Student: The target is Guanosine-3',5'-bis from Thermus scotoductus, possibly a single domain of it: MATLEVLAQDRAGLLRDVMQVVAEAGKSALGSETRILGPIARIRLRLIVQDGERESLVQAIKSVKSVQEVRWV

The starting binder is a nanobody, numbered sequentially along its chain: QVQLVESGGRLVQTGGSLRLSCAASGDTSSLQIVGWFRQAPGKEREFVAAILWRTGTAYYADSVAGRFTISRDNAKNTVALQMNSLKPEDTAIYYCAAVLEDDETFRFDYWGQGTQVTVSS

Here is the predicted structure of the unmutated complex.
């Protein structure tokens, strides 16, 4: 199990769009946390993921509108 | 923990320019967001600009967009605010502030003591 962190410009539908990408990748989110700081949102997701899947998921989430950073923490 | 020290505030004329600097020390490897806030007499402290440490993505308040530029200075531990086309309304104490990536709060919890900028007509 690993934690993925997303920093993005906050907007309506941001979490929904990120979670759609996770679901399309066939992954289960065991938990999520979103915190907002002015124009910036931080989303943390706890995921079941294999080591070989990590980079492709990062790249998929980076394609979501307004996402600025994606990293495993 | 990090310590933040602002410098560069002074008196300038309307239309002038000024560059503020914020030097960070301590656990600077944990910096996630560095920002500038300002507080004018009789007003609440307001957001001016912020930069994401890893990517350099910048955010600006509408009141300063196009006139101010936030950047990381040549040293990784220094953030600058270039302020152009200054107006009397920009007169304030300017504060540097930081969010650390290891901090669960995701808040600006670290603050400098401020530097005074005064713009005369």
């Amino acid at each position: 199990m690993a934690t993925l962190e997303v920093l993005a410009q906050d907007r309506a539908g941001l979490l929904r769009d990120v979670m759609q990408v996770v679901a399309e990748a066939g992954k289960s989110a065991l938990g999520s946390e979103t915190r907002i700081l002015g124009p910036i949102a931080r989303i943390r997701l706890r995921l079941i993921v294999q080591d070989g899947e990590r980079e492709s998921l990062v790249q998929a989430i980076k394609s979501v509108k307004s996402v600025q950073e994606v990293r495993w923490v | 923990q990090v310590q933040l020290v602002e410098s560069g505030g002074r008196l300038v004329q309307t239309g002038g320019s000024l560059r503020l600097s914020c030097a960070a020390s301590g656990d600077t490897s944990s910096l996630q967001i560095v920002g500038w806030f300002r507080q004018a007499p009789g007003k609440e402290r307001e957001f001016v600009a912020a930069i994401l440490w890893r990517t350099g993505t910048a955010y600006y308040a509408d009141s300063v967009a196009g006139r101010f530029t936030i950047s990381r200075d040549n040293a990784k531990n220094t953030v600058a605010l270039q302020m152009n086309s200054l107006k009397p309304e920009d007169t304030a104490i300017y504060y540097c502030a930081a969010v650390l990536e290891d901090d669960e709060t995701f808040r600006f919890d670290y603050w400098g003591q401020g530097t005074q900028v005064t713009v005369s007509s």

Tutor: The structures and the effects on binding all come from computational prediction, not measurement.

Student: Is my colleague right that L52S, in the binder's CDR2, makes it bind more poorly?

Tutor: No, it is predicted to bind more strongly. The leucine rests against target L7, Q68 and E69, whereas serine hydrogen-bonds to E69. That small polar partner may suit the carboxylate, though neighbouring contacts also shift. This mutant becomes the parent, the design on which further substitutions are made.

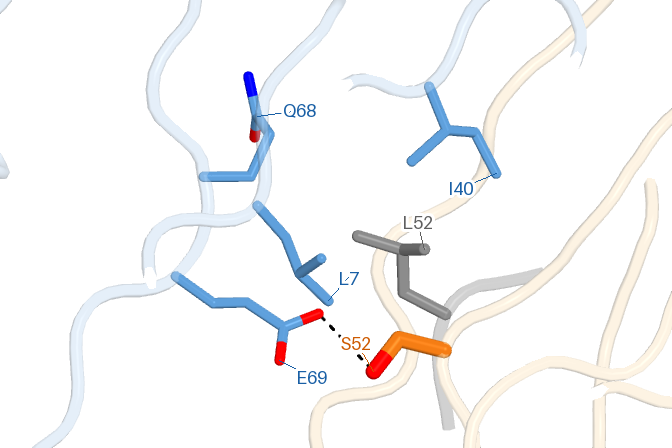
L52S near target L7, I40, Q68 and E69, with the old side chain gray, the new one orange and target residues blue. Throughout, dashed lines are the polar contacts of just the one model drawn; only those that persist from model to model count as bonds in the text.

Student: Evaluate V99S, F106L and R107E together in CDR3: better binder, worse or equivalent?

Tutor: Far worse, by prediction. Binder F106 lies against target L7, R35, L37, I40 and R42, and leucine no longer reaches L7 or I40. Binder positions 99 and 107 lose only glancing contact with target L37. Poorer coverage of the hydrophobic patch is a plausible cause, but the substitutions are not separated here.

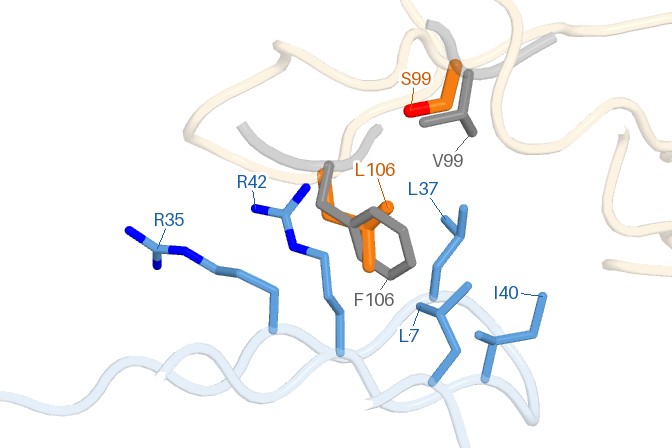
F106L and V99S with target L7, R35, L37, I40 and R42.

Student: What happens to binding when the binder carries F108Y?

Tutor: Predicted binding stays level. Either ring at this CDR3 position leans on target L37, so the added hydroxyl seems tolerated, although binder E104 loses a backbone hydrogen bond to target R42. The parent is kept.

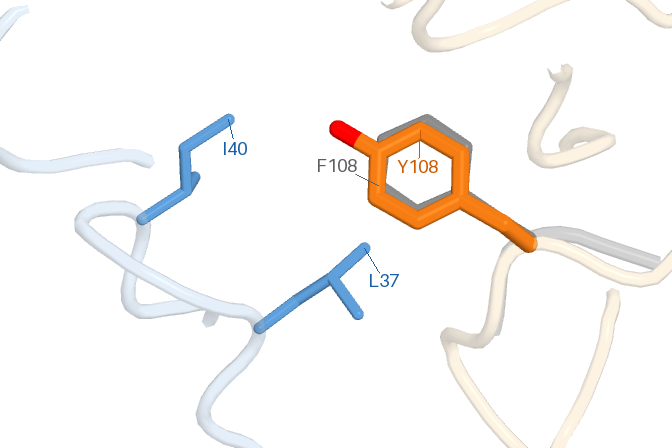
F108Y beside target L37 and I40.

Student: Could S29D weaken the interaction?

Tutor: Unlikely; it is expected to stay similar. Neither serine nor aspartate at this CDR1 position makes lasting contact with the target, so the new charge apparently has little to act on. It is not carried forward.

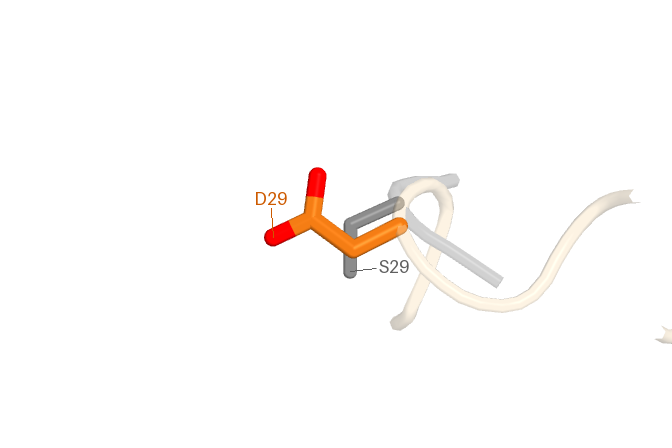
S29D, with no target residue near enough to draw.

Student: My colleague thinks the mutant with S52V, T55H and D103E binds more poorly than the parent. Is that true?

Tutor: Yes, predicted binding is much weaker. In CDR2, binder S52 and T55 both hydrogen-bond to target E69. Both bonds disappear: valine meets target L7 instead, and histidine merely rests against E69. In CDR3, position 103 loses its backbone hydrogen bond to target R42. Any of these polar losses could contribute.

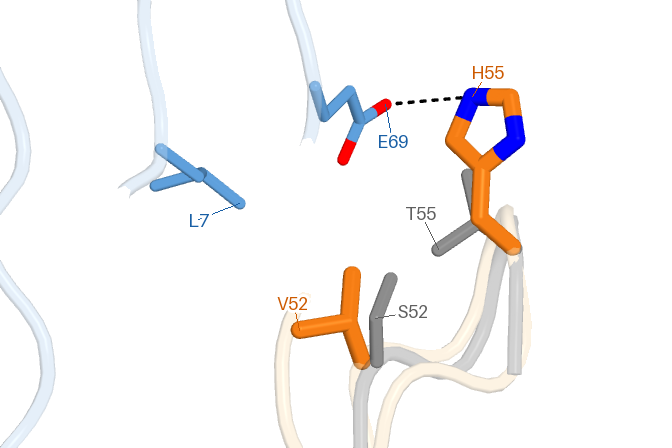
T55H and S52V with target L7 and E69.

Student: Is R107K better, worse or equivalent?

Tutor: Equivalent in the predictions. Arginine and lysine are both positive, and both only graze target L37 from CDR3. The parent keeps its arginine.

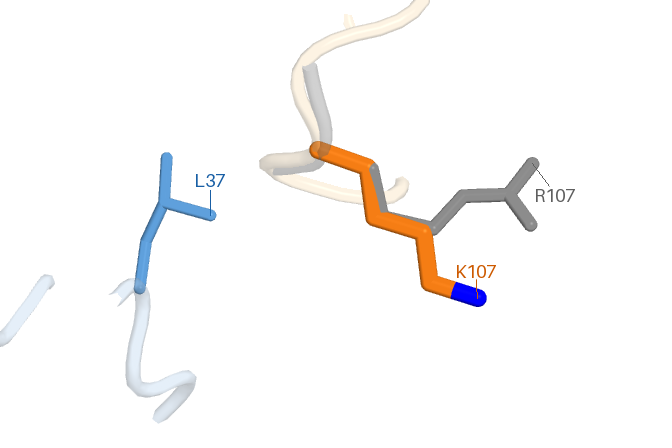
R107K near target L37.

Student: What happens with T57Q, Y59W and F106E?

Tutor: Predicted binding deteriorates sharply. In CDR2, glutamine keeps threonine's contact with target Q68, while tryptophan keeps tyrosine's contacts and adds target L7 and a hydrogen bond to Q68. But binder E106 only brushes target R35, I36 and L37. Replacing a well-packed ring with a carboxylate, which prefers water, may outweigh those gains.

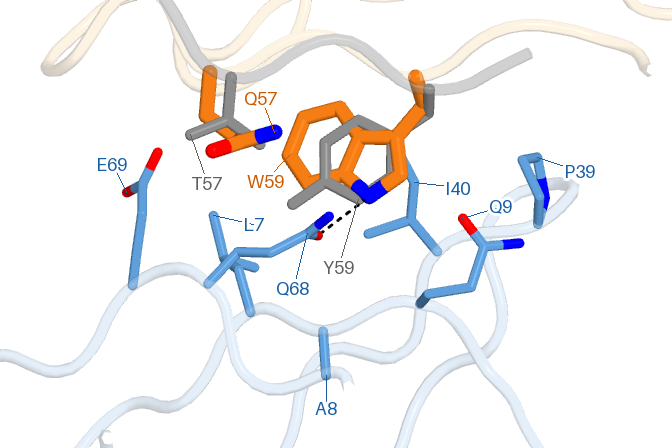
Y59W and T57Q with target residues including L7, I40 and Q68.

Student: Could A50E, S52L and F106V together weaken the interaction?

Tutor: Yes, they are predicted to weaken it greatly. In CDR2, position 50 goes from skimming target I40 to resting on P39, and position 52 trades its hydrogen bond to target E69 for packing against I40, Q68 and E69. Of the broad surface that binder F106 covers, valine retains only target R35. Losing the ring is again a suspect, though the new charge could also matter.

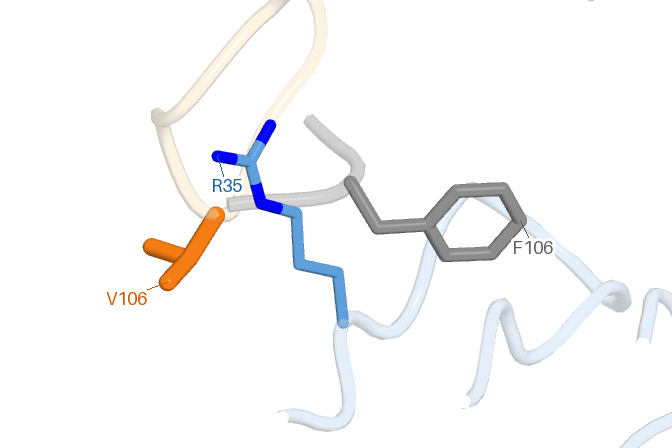
F106V near target R35, with the old binder laid onto the new pose.

Student: Does T57S bind more poorly, as my colleague suspects?

Tutor: No, computed binding is comparable. Serine still touches target Q68 from CDR2, suggesting that threonine's methyl group adds little here. The parent is unchanged.

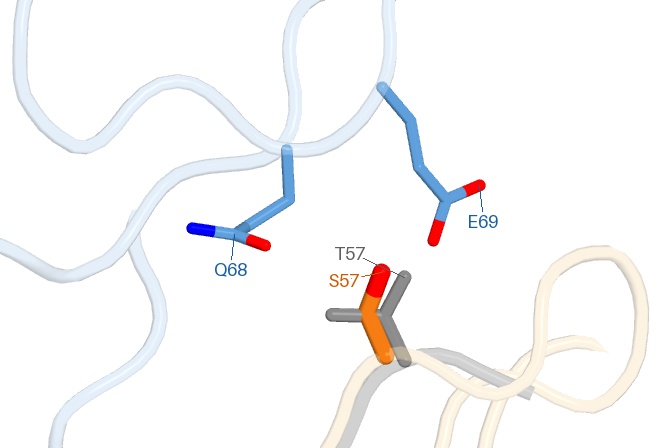
T57S beside target Q68 and E69.

Student: How would you rate I33F, E101K and F106V together?

Tutor: As a far worse predicted binder. In CDR1, phenylalanine extends position 33 from target I40 to L7 and L37 as well. In CDR3, however, valine at 106 loses target L7 and I40. The charge reversal at binder 101 removes a close approach to the like-charged target E5, but also a salt bridge to target R71. Extra packing from CDR1 apparently cannot make up the difference.

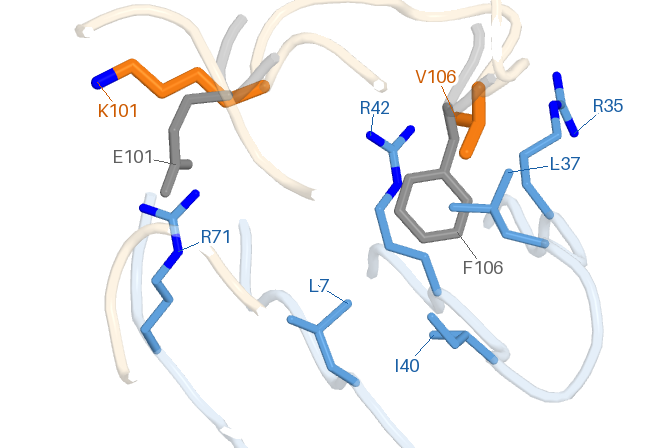
F106V and E101K with target L7, R35, L37, I40, R42 and R71.

Student: What happens when the binder carries S52E?

Tutor: Modelled binding falls steeply. Serine's hydrogen bond to target E69 gives way to a glutamate that touches target L7 and puts negative charge beside E69. Binder T55 also loses its hydrogen bond to E69. Repulsion between the carboxylates is the likely explanation.

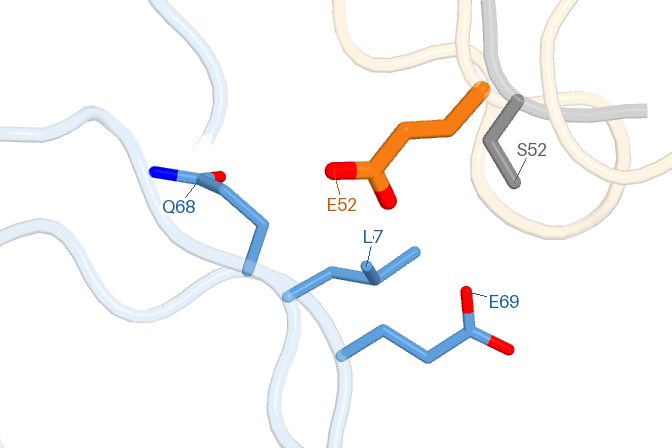
S52E with target L7, Q68 and E69.

Student: Could Y59H, D103T and R107K weaken binding?

Tutor: Yes, the prediction is weaker binding. Histidine at binder 59 stays against target I40 and swaps packing on Q68 for hydrogen bonds to Q9 and Q68. Binder 103 keeps its backbone bond to target R42, and 107 still just grazes target L37. R107K alone is neutral, which points toward the others, but the contacts do not explain the decline.

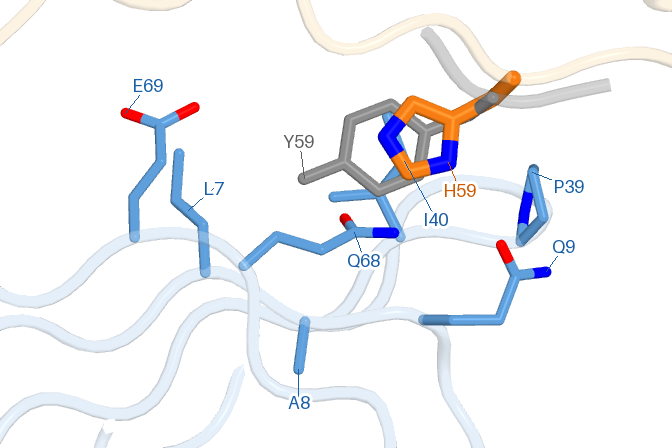
Y59H with target residues including Q9, I40 and Q68.

Student: My colleague expects T55V, T105E and F108Y to bind more poorly than the parent. What is your opinion?

Tutor: This mutant is predicted to bind more strongly. Valine at binder 55 stays against target E69 but cannot keep threonine's hydrogen bond, and binder R54 loses its salt bridge to E69. In CDR3, position 105 still only skims target R35, and 108 still leans on target L37. Elsewhere, binder Q32 gains target L7, and binder Y59 shifts from target Q68 to Q9 and P39. A glutamate near the positive R35 may help, but no substitution can take the credit alone. All three enter the new parent.

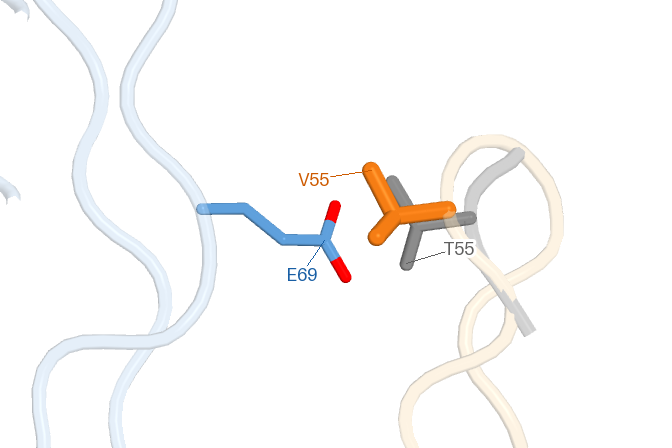
T55V beside target E69.

Student: Evaluate Q32L: better, worse or equivalent?

Tutor: Equivalent, as modelled. This CDR1 residue loses its hydrogen bond to target E5 but stays against L7, while binder F106 gains target I36. The bond seems dispensable or compensated. The parent keeps glutamine.

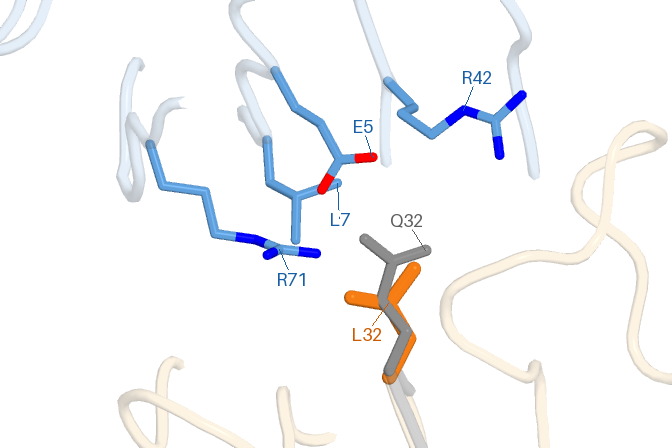
Q32L with target E5, L7, R42 and R71.

Student: What does A50R do to binding?

Tutor: Binding is expected to deteriorate greatly. Alanine hardly reaches target I40. Arginine presses against it, but binder Y59 loses I40, binder F47 loses target P39, and binder R54 loses target R71. The long, charged side chain probably crowds its neighbours out of place.

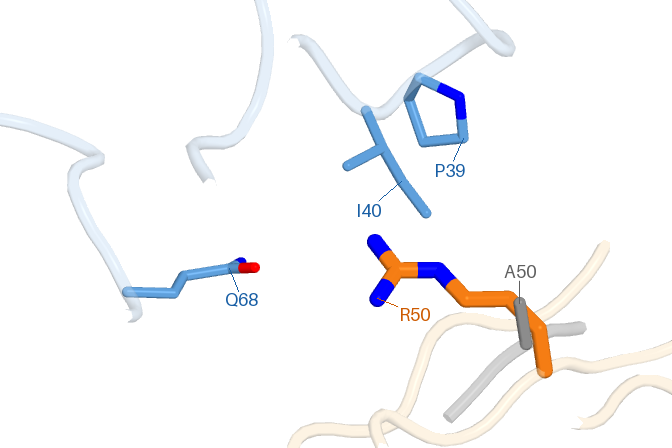
A50R near target P39, I40 and Q68.

Student: Could S52L weaken the interaction in the present parent?

Tutor: Unlikely; it is predicted to strengthen it. Leucine gives up serine's hydrogen bond to target E69 and settles against I40 and Q68. Binder R54 regains its salt bridge to target E69, and binder T57 hydrogen-bonds to target Q68. The earlier preference for serine is thus reversed. Perhaps serine suits a polar T55 neighbour and leucine a nonpolar V55, though the CDR3 background differs too. This mutant becomes the parent.

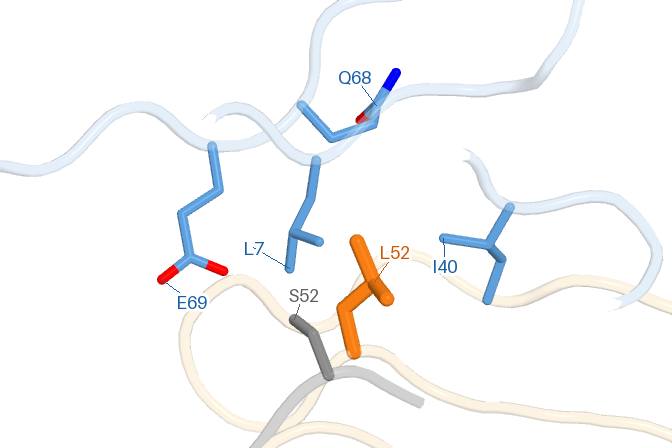
S52L with target L7, I40, Q68 and E69.

Student: Is my colleague right that L52F binds more poorly?

Tutor: Yes, far more poorly in the predictions. The ring keeps target I40 and Q68 and adds L7, but binder R54 loses packing against target E69, and binder E101 loses its salt bridge to target R71. The bulkier, stiffer side chain may disturb how the loops sit.

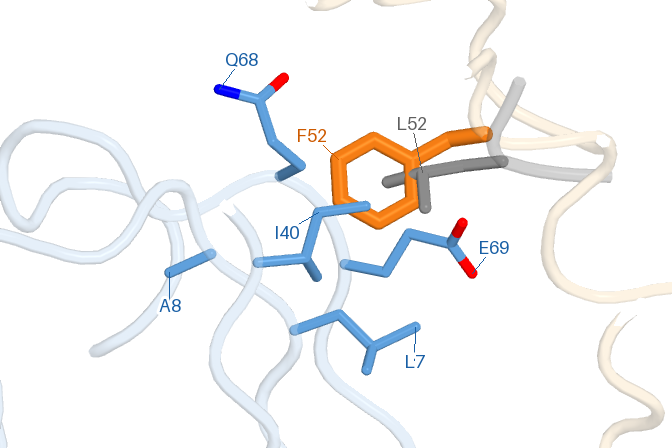
L52F with target L7, A8, I40, Q68 and E69.

Student: Does R107E give a better, worse or equivalent binder?

Tutor: An equivalent one, by prediction. Either residue only brushes target L37, which may be why even a charge reversal is tolerated, although binder E104 loses its backbone hydrogen bond to target R35. The parent stays.

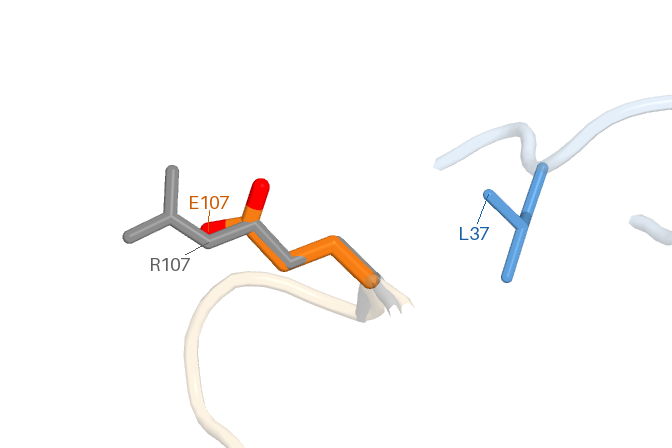
R107E near target L37.

Student: Which design is best overall?

Tutor: The one carrying T55V, T105E and F108Y, with the original L52 restored. Its predicted binding is far better than the start's, and its interface is modelled with confidence. Its sequence is: QVQLVESGGRLVQTGGSLRLSCAASGDTSSLQIVGWFRQAPGKEREFVAAILWRVGTAYYADSVAGRFTISRDNAKNTVALQMNSLKPEDTAIYYCAAVLEDDEEFRYDYWGQGTQVTVSS

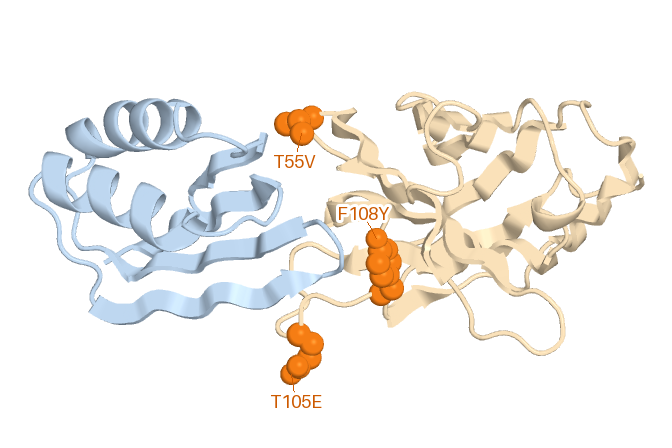
The final complex, with the target pale blue, the binder pale orange and the side chains of T55V, T105E and F108Y as orange spheres.

Student: What does this target want from a binder?

Tutor: The predictions favor hydrophobic cover for the target's strands around L7, L37 and I40. Binder F106 is central, supported by I33, Y59 and an aromatic ring at 108. Every mutant replacing F106 fares far worse, although each carries other substitutions too.

Around that patch, they favor an acidic CDR3 facing the target's arginines. In the final model, binder E101 pairs with target R71 and binder E105 with target R35, while binder E101, D103 and E104 make backbone hydrogen bonds along target R35, R42 and R44.

In CDR2, facing target Q68 and E69, the favored residue at binder 52 depends on context: serine in the starting background, leucine alongside V55, E105 and Y108. Binder positions 29 and 107 appear permissive, and Q32L and T57S are tolerated. The predictions argue against glutamate or phenylalanine at 52, arginine in place of the small A50 and, less directly, a smaller or charged residue at 106.